# A minibinder against the GGDEF domain of sll1895

The starting design was a 68-residue minibinder modelled against the GGDEF domain of sll1895, an uncharacterized Synechocystis protein. Its second helix lay across the target's sheet, with a long loop and a strand holding the neighbouring surface. All structures and binding effects here were computed rather than measured, and they may be mistaken.

Target sequence: SVLGLVLLGFRELQSLNDLLGHSVADEVLKIITERLSAHVRLEDLLCRWRGDTFILLIQSCRNLDEIEVFVRRLLAVLKRPFFIANNPLYLQGYAGIACYPNHGDNVEILLNRVGIALNEVKDIGSRQYCFYEE

Starting binder: MTEEELKKAGIKPFNELALKESEEVREKKKEAVDTIIELRKKGIKEAILPVTIDGEEYYVKVKFREEQ

On the binder's helix, Val33, Ile36 and Ile37 covered a hydrophobic patch that included target Leu3, Leu57, Tyr100 and Val107. The long loop followed target residues 44 to 48, and the strand ran past target Leu42, Glu43 and Gln59.

Each step was made on the reference, the best design up to that point, and its substitutions were carried forward only if the predicted effect was positive. Residues belong to the binder unless marked as the target's.

## The central helix and the loops around it

Step 1 introduced K20E+K29Y+R65A, and the predicted effect was strongly positive, making this the reference. Lys29 had rested against target Leu45 and Cys47. Tyr29 also reached target Leu46 and Ile55 and hydrogen-bonded to the target backbone at Leu45 and Leu57. In the tail, Ala65 removed a positive charge beside target Arg62, while position 20 stayed peripheral. Both better packing and less repulsion were plausible contributors, but no substitution was tested alone.

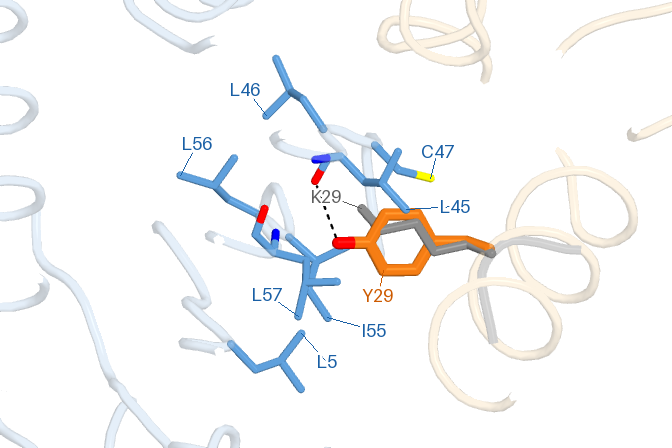
K29Y beside target Leu45, Cys47, Ile55 and Leu57, with the old side chain gray, the new one orange and target residues blue. These views use one predicted model apiece and draw its polar contacts as dashes; the text follows the consensus of the predictions, so the two can differ.

In step 2, Y29D+V62S had a neutral predicted effect. Asp29 gave up the tyrosine's hydrogen bonds and touched only target Cys47, while position 62 still just grazed target Gln59. The contacts did not explain why a charge was tolerated on this hydrophobic surface.

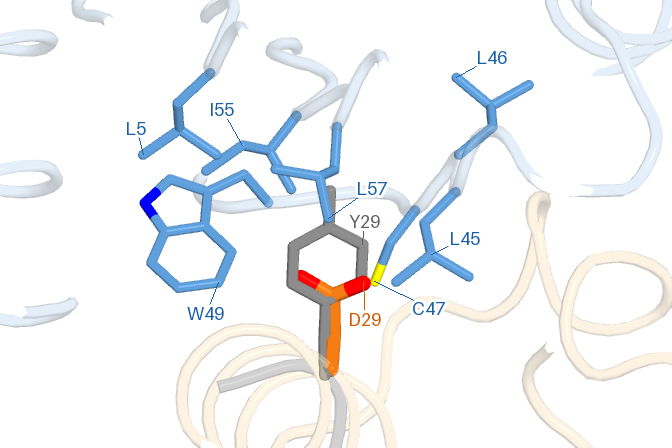
Y29D near target Leu45, Cys47 and Ile55.

For P13Y+N15M+F64Q, step 3, the prediction was negative. Asn15 in the long loop had hydrogen-bonded to the target backbone at Asp44 and Leu46; methionine, lacking the amide, lay against target Ser37 instead. Tyr13 stayed on target Leu42, and Gln64 traded target Leu3 for a hydrogen bond to target Ser1. Ala18 also lost its backbone pairing with target Arg48, suggesting a loosened loop.

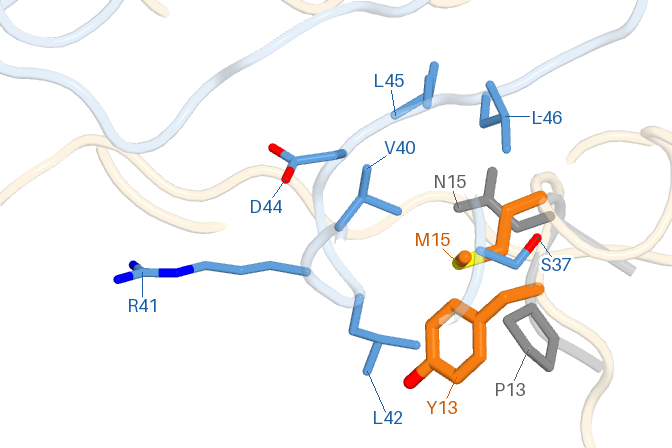
N15M and P13Y with target Ser37, Leu42, Asp44 and Leu46.

Step 4, D34V+Q68Y, left the prediction about level. Valine met target Val107 as the helix's aspartate had, and the terminal Tyr68 found no lasting partner. A more hydrophobic neighbour for target Val107 brought no evident benefit.

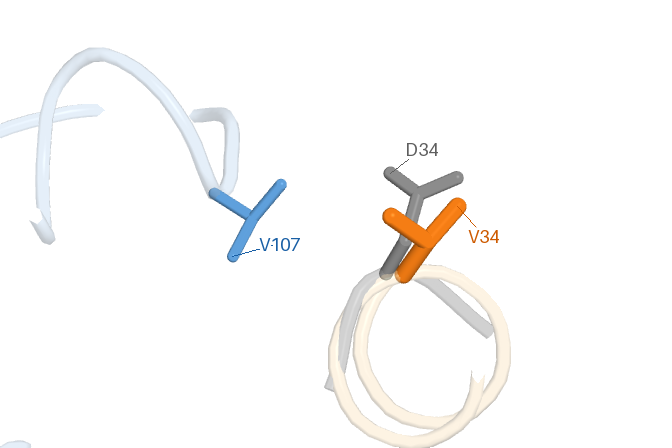
D34V next to target Val107.

I37L+K61R+A65Y followed in step 5, with a neutral predicted effect. Leu37 added contact with target Leu3 and Val107, but nearby Ile36 lost target Leu3 and Leu57, so the packing may simply have been redistributed. Arg61 kept the lysine's partners, and Tyr65 hydrogen-bonded to target Arg41 and Ser60.

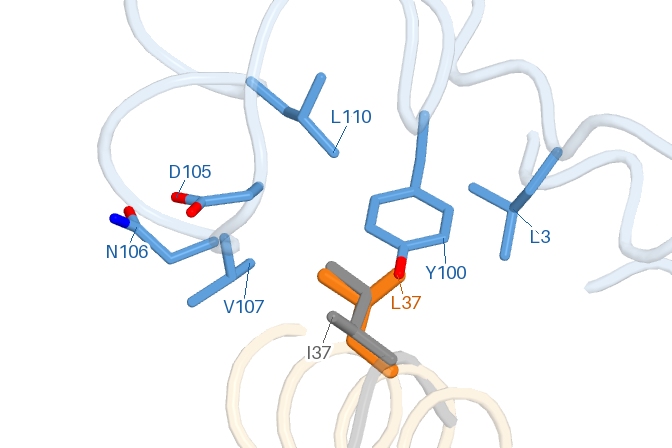
I37L among target Leu3, Tyr100, Asn106 and Val107.

## The tail and the middle of the sheet

The predicted effect of step 6, Y29A+F64L+A65K, was neutral. Ala29 retained only target Cys47, and Leu64 slipped off target Leu3. Lys65 returned a positive charge to the vicinity of target Arg62 but also formed a salt bridge with target Glu66, a possible compensation. Again the design tolerated losing Tyr29.

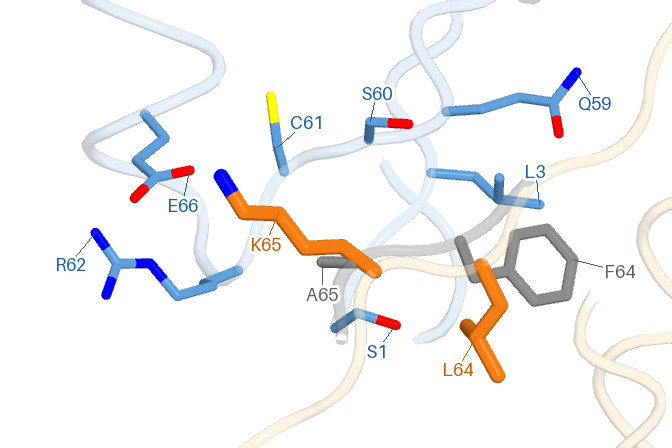
A65K and F64L near target Ser1, Leu3, Arg62 and Glu66.

Step 7 made F64A+E67D, with a slightly positive predicted effect, and became the reference. Ala64 lost the phenyl ring's contact with target Leu3, and the shorter Asp67 lost a salt bridge to target Arg62. On the helix, Lys41 gained contact with target Asp105. These changes, mostly losses, did not account for the improvement.

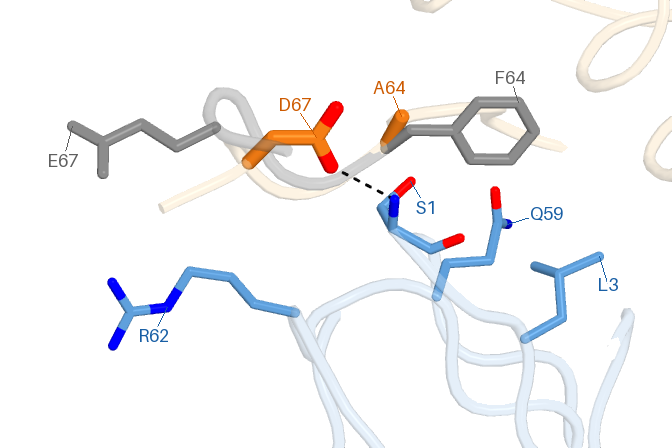
F64A and E67D with target Ser1, Leu3, Gln59 and Arg62.

With Y29F+K41A in step 8, predicted binding hardly moved. Without the hydroxyl, Phe29 made no hydrogen bonds to the target backbone, but its ring nestled among target Leu5, Leu45, Cys47, Ile55 and Leu57. Ala41 let go of target Asp105 and only brushed target Tyr100. Neither original side chain's hydrogen bonding appeared essential.

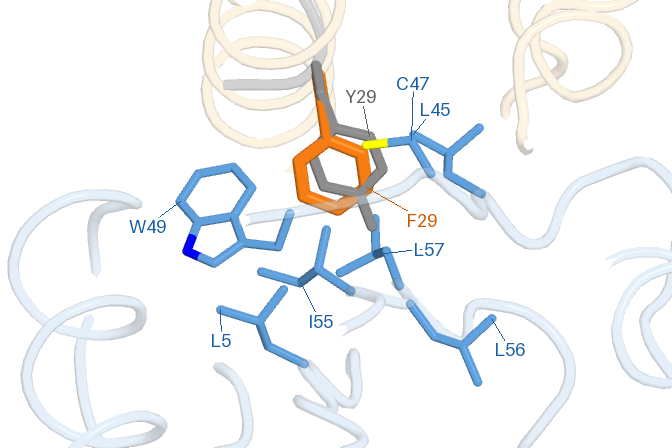
Y29F among target Leu5, Leu45, Cys47, Ile55 and Leu57.

## The helix over the target's hydrophobic patch

Step 9 combined P13K+D34V+R40M and was neutral in the prediction. Arg40, near the helix's end, had hydrogen-bonded to target Ser1 and Val2 while lying on target Leu3 and Tyr100. Methionine preserved that nonpolar contact, which may have been enough. Lys13 and Val34 kept their predecessors' partners.

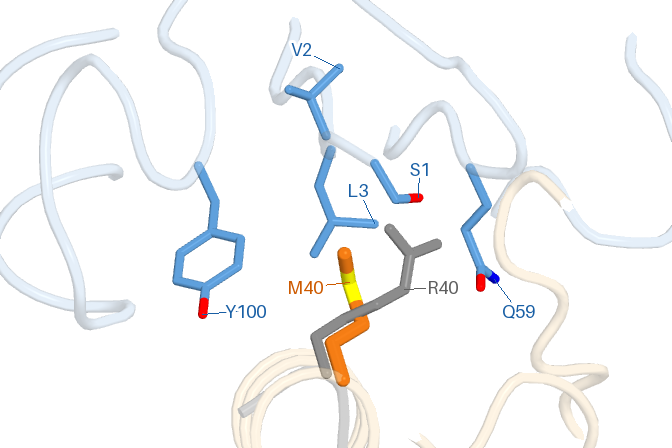
R40M beside target Ser1, Val2, Leu3 and Tyr100.

In step 10, T2S+R40Y+A65R produced no clear predicted change. Tyr40 covered target Ser1, Leu3 and Tyr100 and hydrogen-bonded to the backbone of target Ser60. Arg65 sat near target Arg41 and Arg62, with a salt bridge to target Glu66 perhaps offsetting the repulsion. Position 2 remained outside the interface.

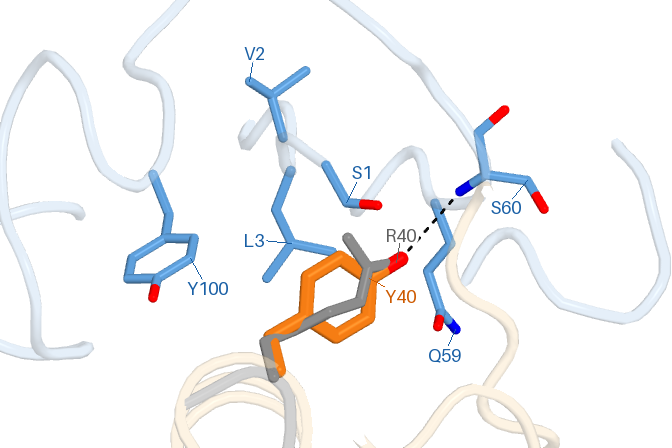
R40Y with target Ser1, Leu3, Ser60 and Tyr100.

D34M+I36L+I37L, step 11, gave a neutral prediction. Leu37 extended to target Leu110, Leu36 lost target Leu57, and Met34 stayed against target Val107. The patch seemed to accept differently shaped aliphatic side chains without preferring these ones.

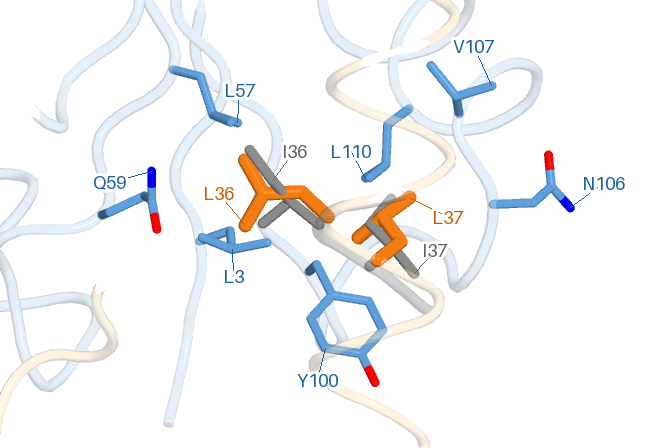
I37L and I36L against target Leu3, Leu57, Tyr100 and Leu110.

Step 12 tested Y29F+I53L+V60I, and the predicted effect was negligible. Phe29 again exchanged hydrogen bonding for nonpolar contact with target Leu5 and Leu57. On the binder's strands, Ile60 met target Leu45 just as valine had, and Leu53 stayed clear of the target.

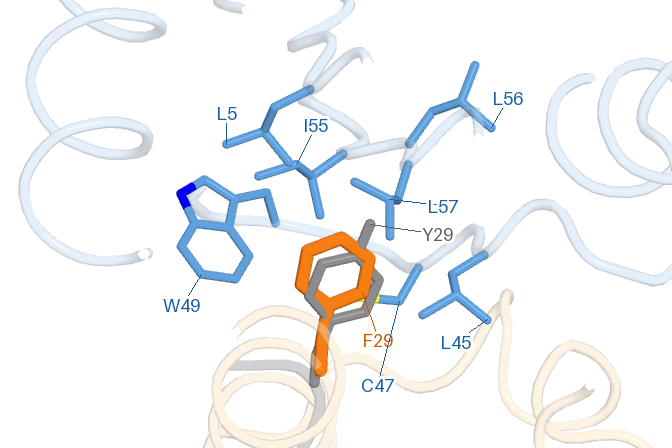
Y29F near target Leu5, Cys47, Trp49 and Leu57.

For step 13, E20D+I37H+Y59M, the predicted effect was strongly negative. The complex could not be placed reliably, so the new contacts were unknown. In the reference, Ile37 had sat against target Tyr100, Asn106 and Val107, Tyr59 had covered target Leu42, and Glu20 had only skimmed target Arg48. A polar histidine on the hydrophobic patch was one plausible cause, and loss of the ring at 59 another.

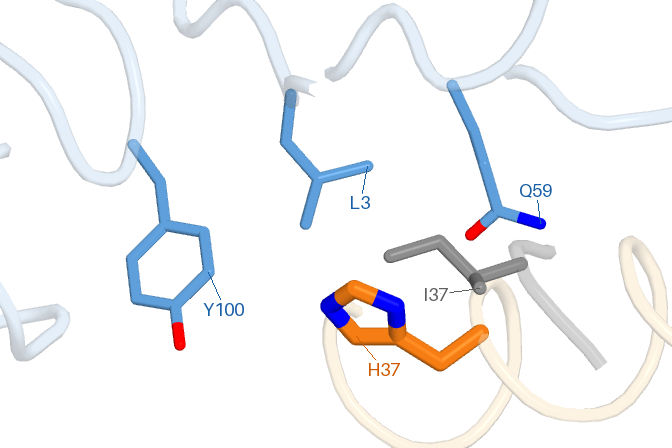
I37H, with the old binder laid onto the new pose, near target Leu3, Gln59 and Tyr100.

## The long loop along the target's sheet

Step 14 brought L19G+T35E+I53V, whose slightly positive predicted effect made it the reference. Leu19 had leaned on a target helix at Leu29, Lys30 and Thr33, and glycine gave up nearly all of that contact. Positions 35 and 53 had no steady partner on the target before or after. Glycine may have let the loop relax, but the contacts offered no clear explanation.

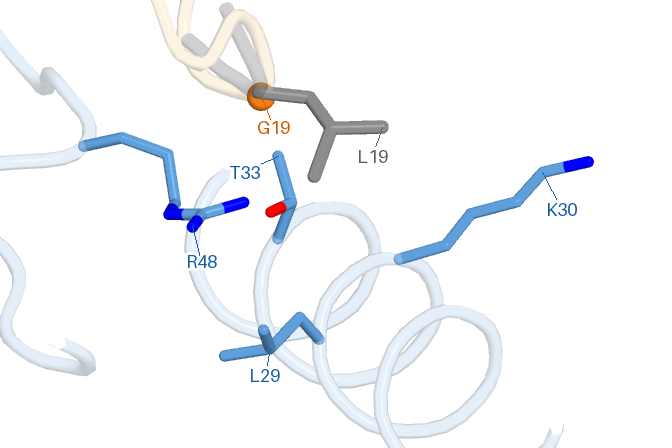
L19G beside target Leu29, Lys30, Thr33 and Arg48.

N15M+I36T+K61Y in step 15 had a negative predicted effect. Met15 touched target Val40 and Leu46 but could not replace the asparagine's hydrogen bonds. The smaller Thr36 lost target Gln59, while Tyr61 kept the lysine's contacts. Both steps containing N15M fared worse, which pointed to the amide as a loop anchor, although neither isolated it.

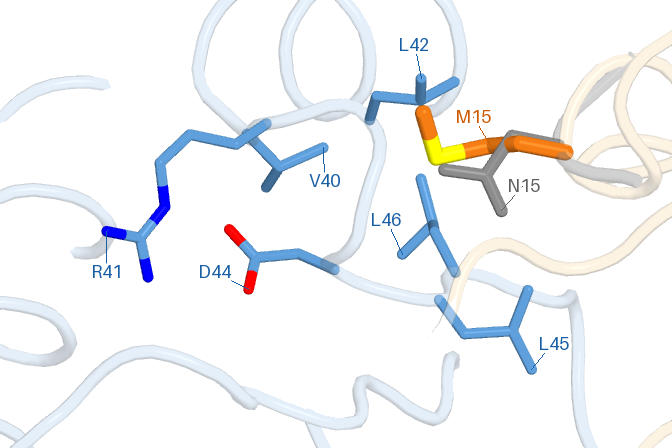
N15M near target Val40, Asp44 and Leu46.

## The helix face and its charged rim

In step 16, E23D+R26I+V33W moved the prediction in the negative direction. Val33 had fitted against target Leu57 and Val107; tryptophan spread further, onto target Leu45, Trp49, Ile55 and Leu111. Tyr29 lost target Ile55 and shifted a hydrogen bond, suggesting crowding. Asp23 also lacked the glutamate's salt bridge to target Arg50, another possible cost, while Ile26 remained on target Trp49.

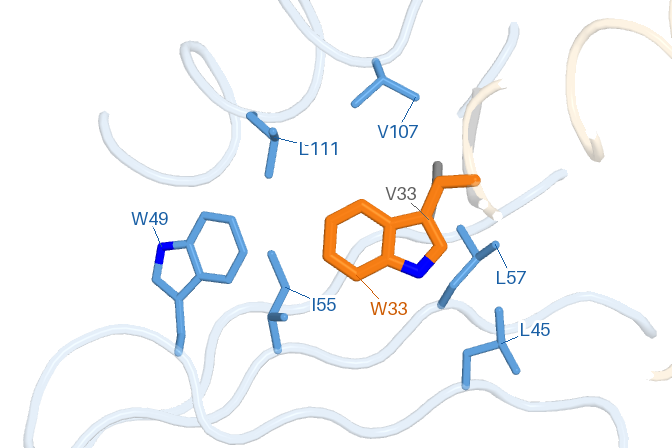
V33W among target Leu45, Trp49, Ile55, Leu57, Val107 and Leu111.

Step 17, E20Y+K30Y, was predicted to be neutral. Tyr30 stayed against target Val107 and Leu111 without the lysine's salt bridge to target Glu108, suggesting that the charge pair was dispensable. Position 20 still made only glancing contact with target Arg48.

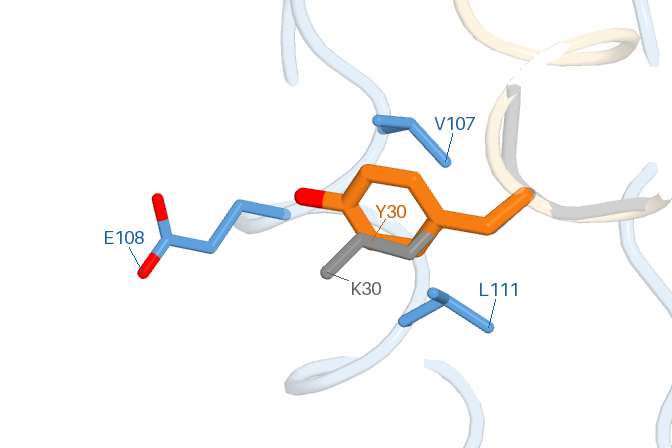
K30Y beside target Val107, Glu108 and Leu111.

After K30M+R40F+K63H in step 18, predicted binding was essentially unchanged. Met30 settled on target Trp49 and Leu111. Phe40 lost the arginine's hydrogen bonds but still covered target Leu3 and Tyr100 and reached target Ser1. On the strand, His63 remained beside target Glu43 and kept its backbone hydrogen bond to target Gln59.

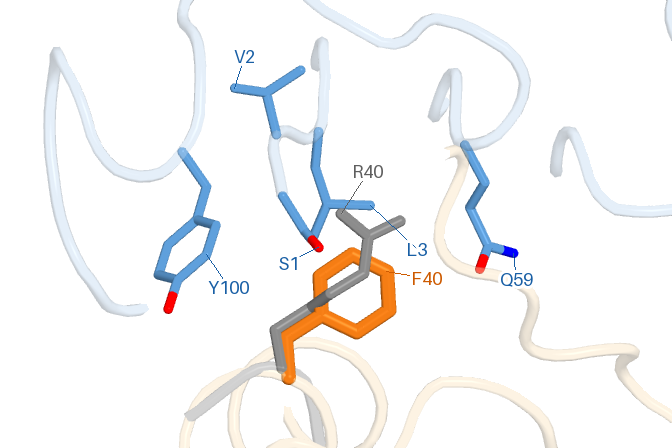
R40F with target Ser1, Leu3 and Tyr100.

Step 19 introduced E21Y+R40V+K63D, and the predicted effect was negative. Tyr21 lay along target Arg48, Trp49 and Arg50 but forfeited the glutamate's salt bridge to the first of them. Val40 touched target Leu3 and Tyr100 yet, unlike the longer replacements, fell short of target Ser1. Asp63 placed a negative charge beside target Glu43. Any of these changes could have contributed.

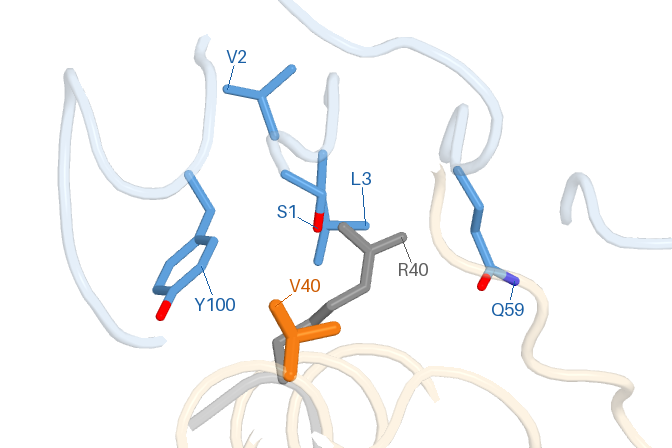
R40V near target Ser1, Leu3, Gln59 and Tyr100.

## The whole interface

The best design was the reference set in step 14, carrying L19G+K20E+K29Y+T35E+I53V+F64A+R65A+E67D. Relative to the start, the predicted effect was strongly positive, and the interface was modelled with confidence.

Final binder: MTEEELKKAGIKPFNELAGEESEEVREKYKEAVDEIIELRKKGIKEAILPVTVDGEEYYVKVKAAEDQ

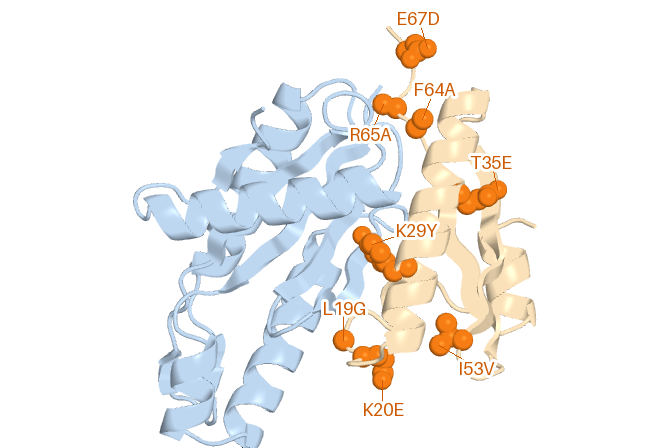
The final complex, with the target pale blue, the binder pale orange and side chains that differ from the start as orange spheres.

Because substitutions always came in groups, the preferences at single positions remained inferences. The predictions favored a helix with modest aliphatic side chains at 33, 36 and 37 over target Leu3, Leu57, Tyr100 and Val107, together with Asn15 fastening the loop to the target backbone. Position 40 accepted long or aromatic side chains, charged or not. Tyr29 and Ala65 arrived with the largest gain, yet both could be replaced without clear loss, and trimming side chains at 19 and 64 accompanied slight gains.

At the rim, the favored design kept Glu21 and Glu23 opposite target Arg48 and Arg50, Tyr59 on target Leu42, and Lys63 beside target Glu43. The predictions disfavored combinations that put methionine at 15, a bulky tryptophan at 33, a polar residue at 36 or 37, or a short side chain at 40 along with an acid at 63.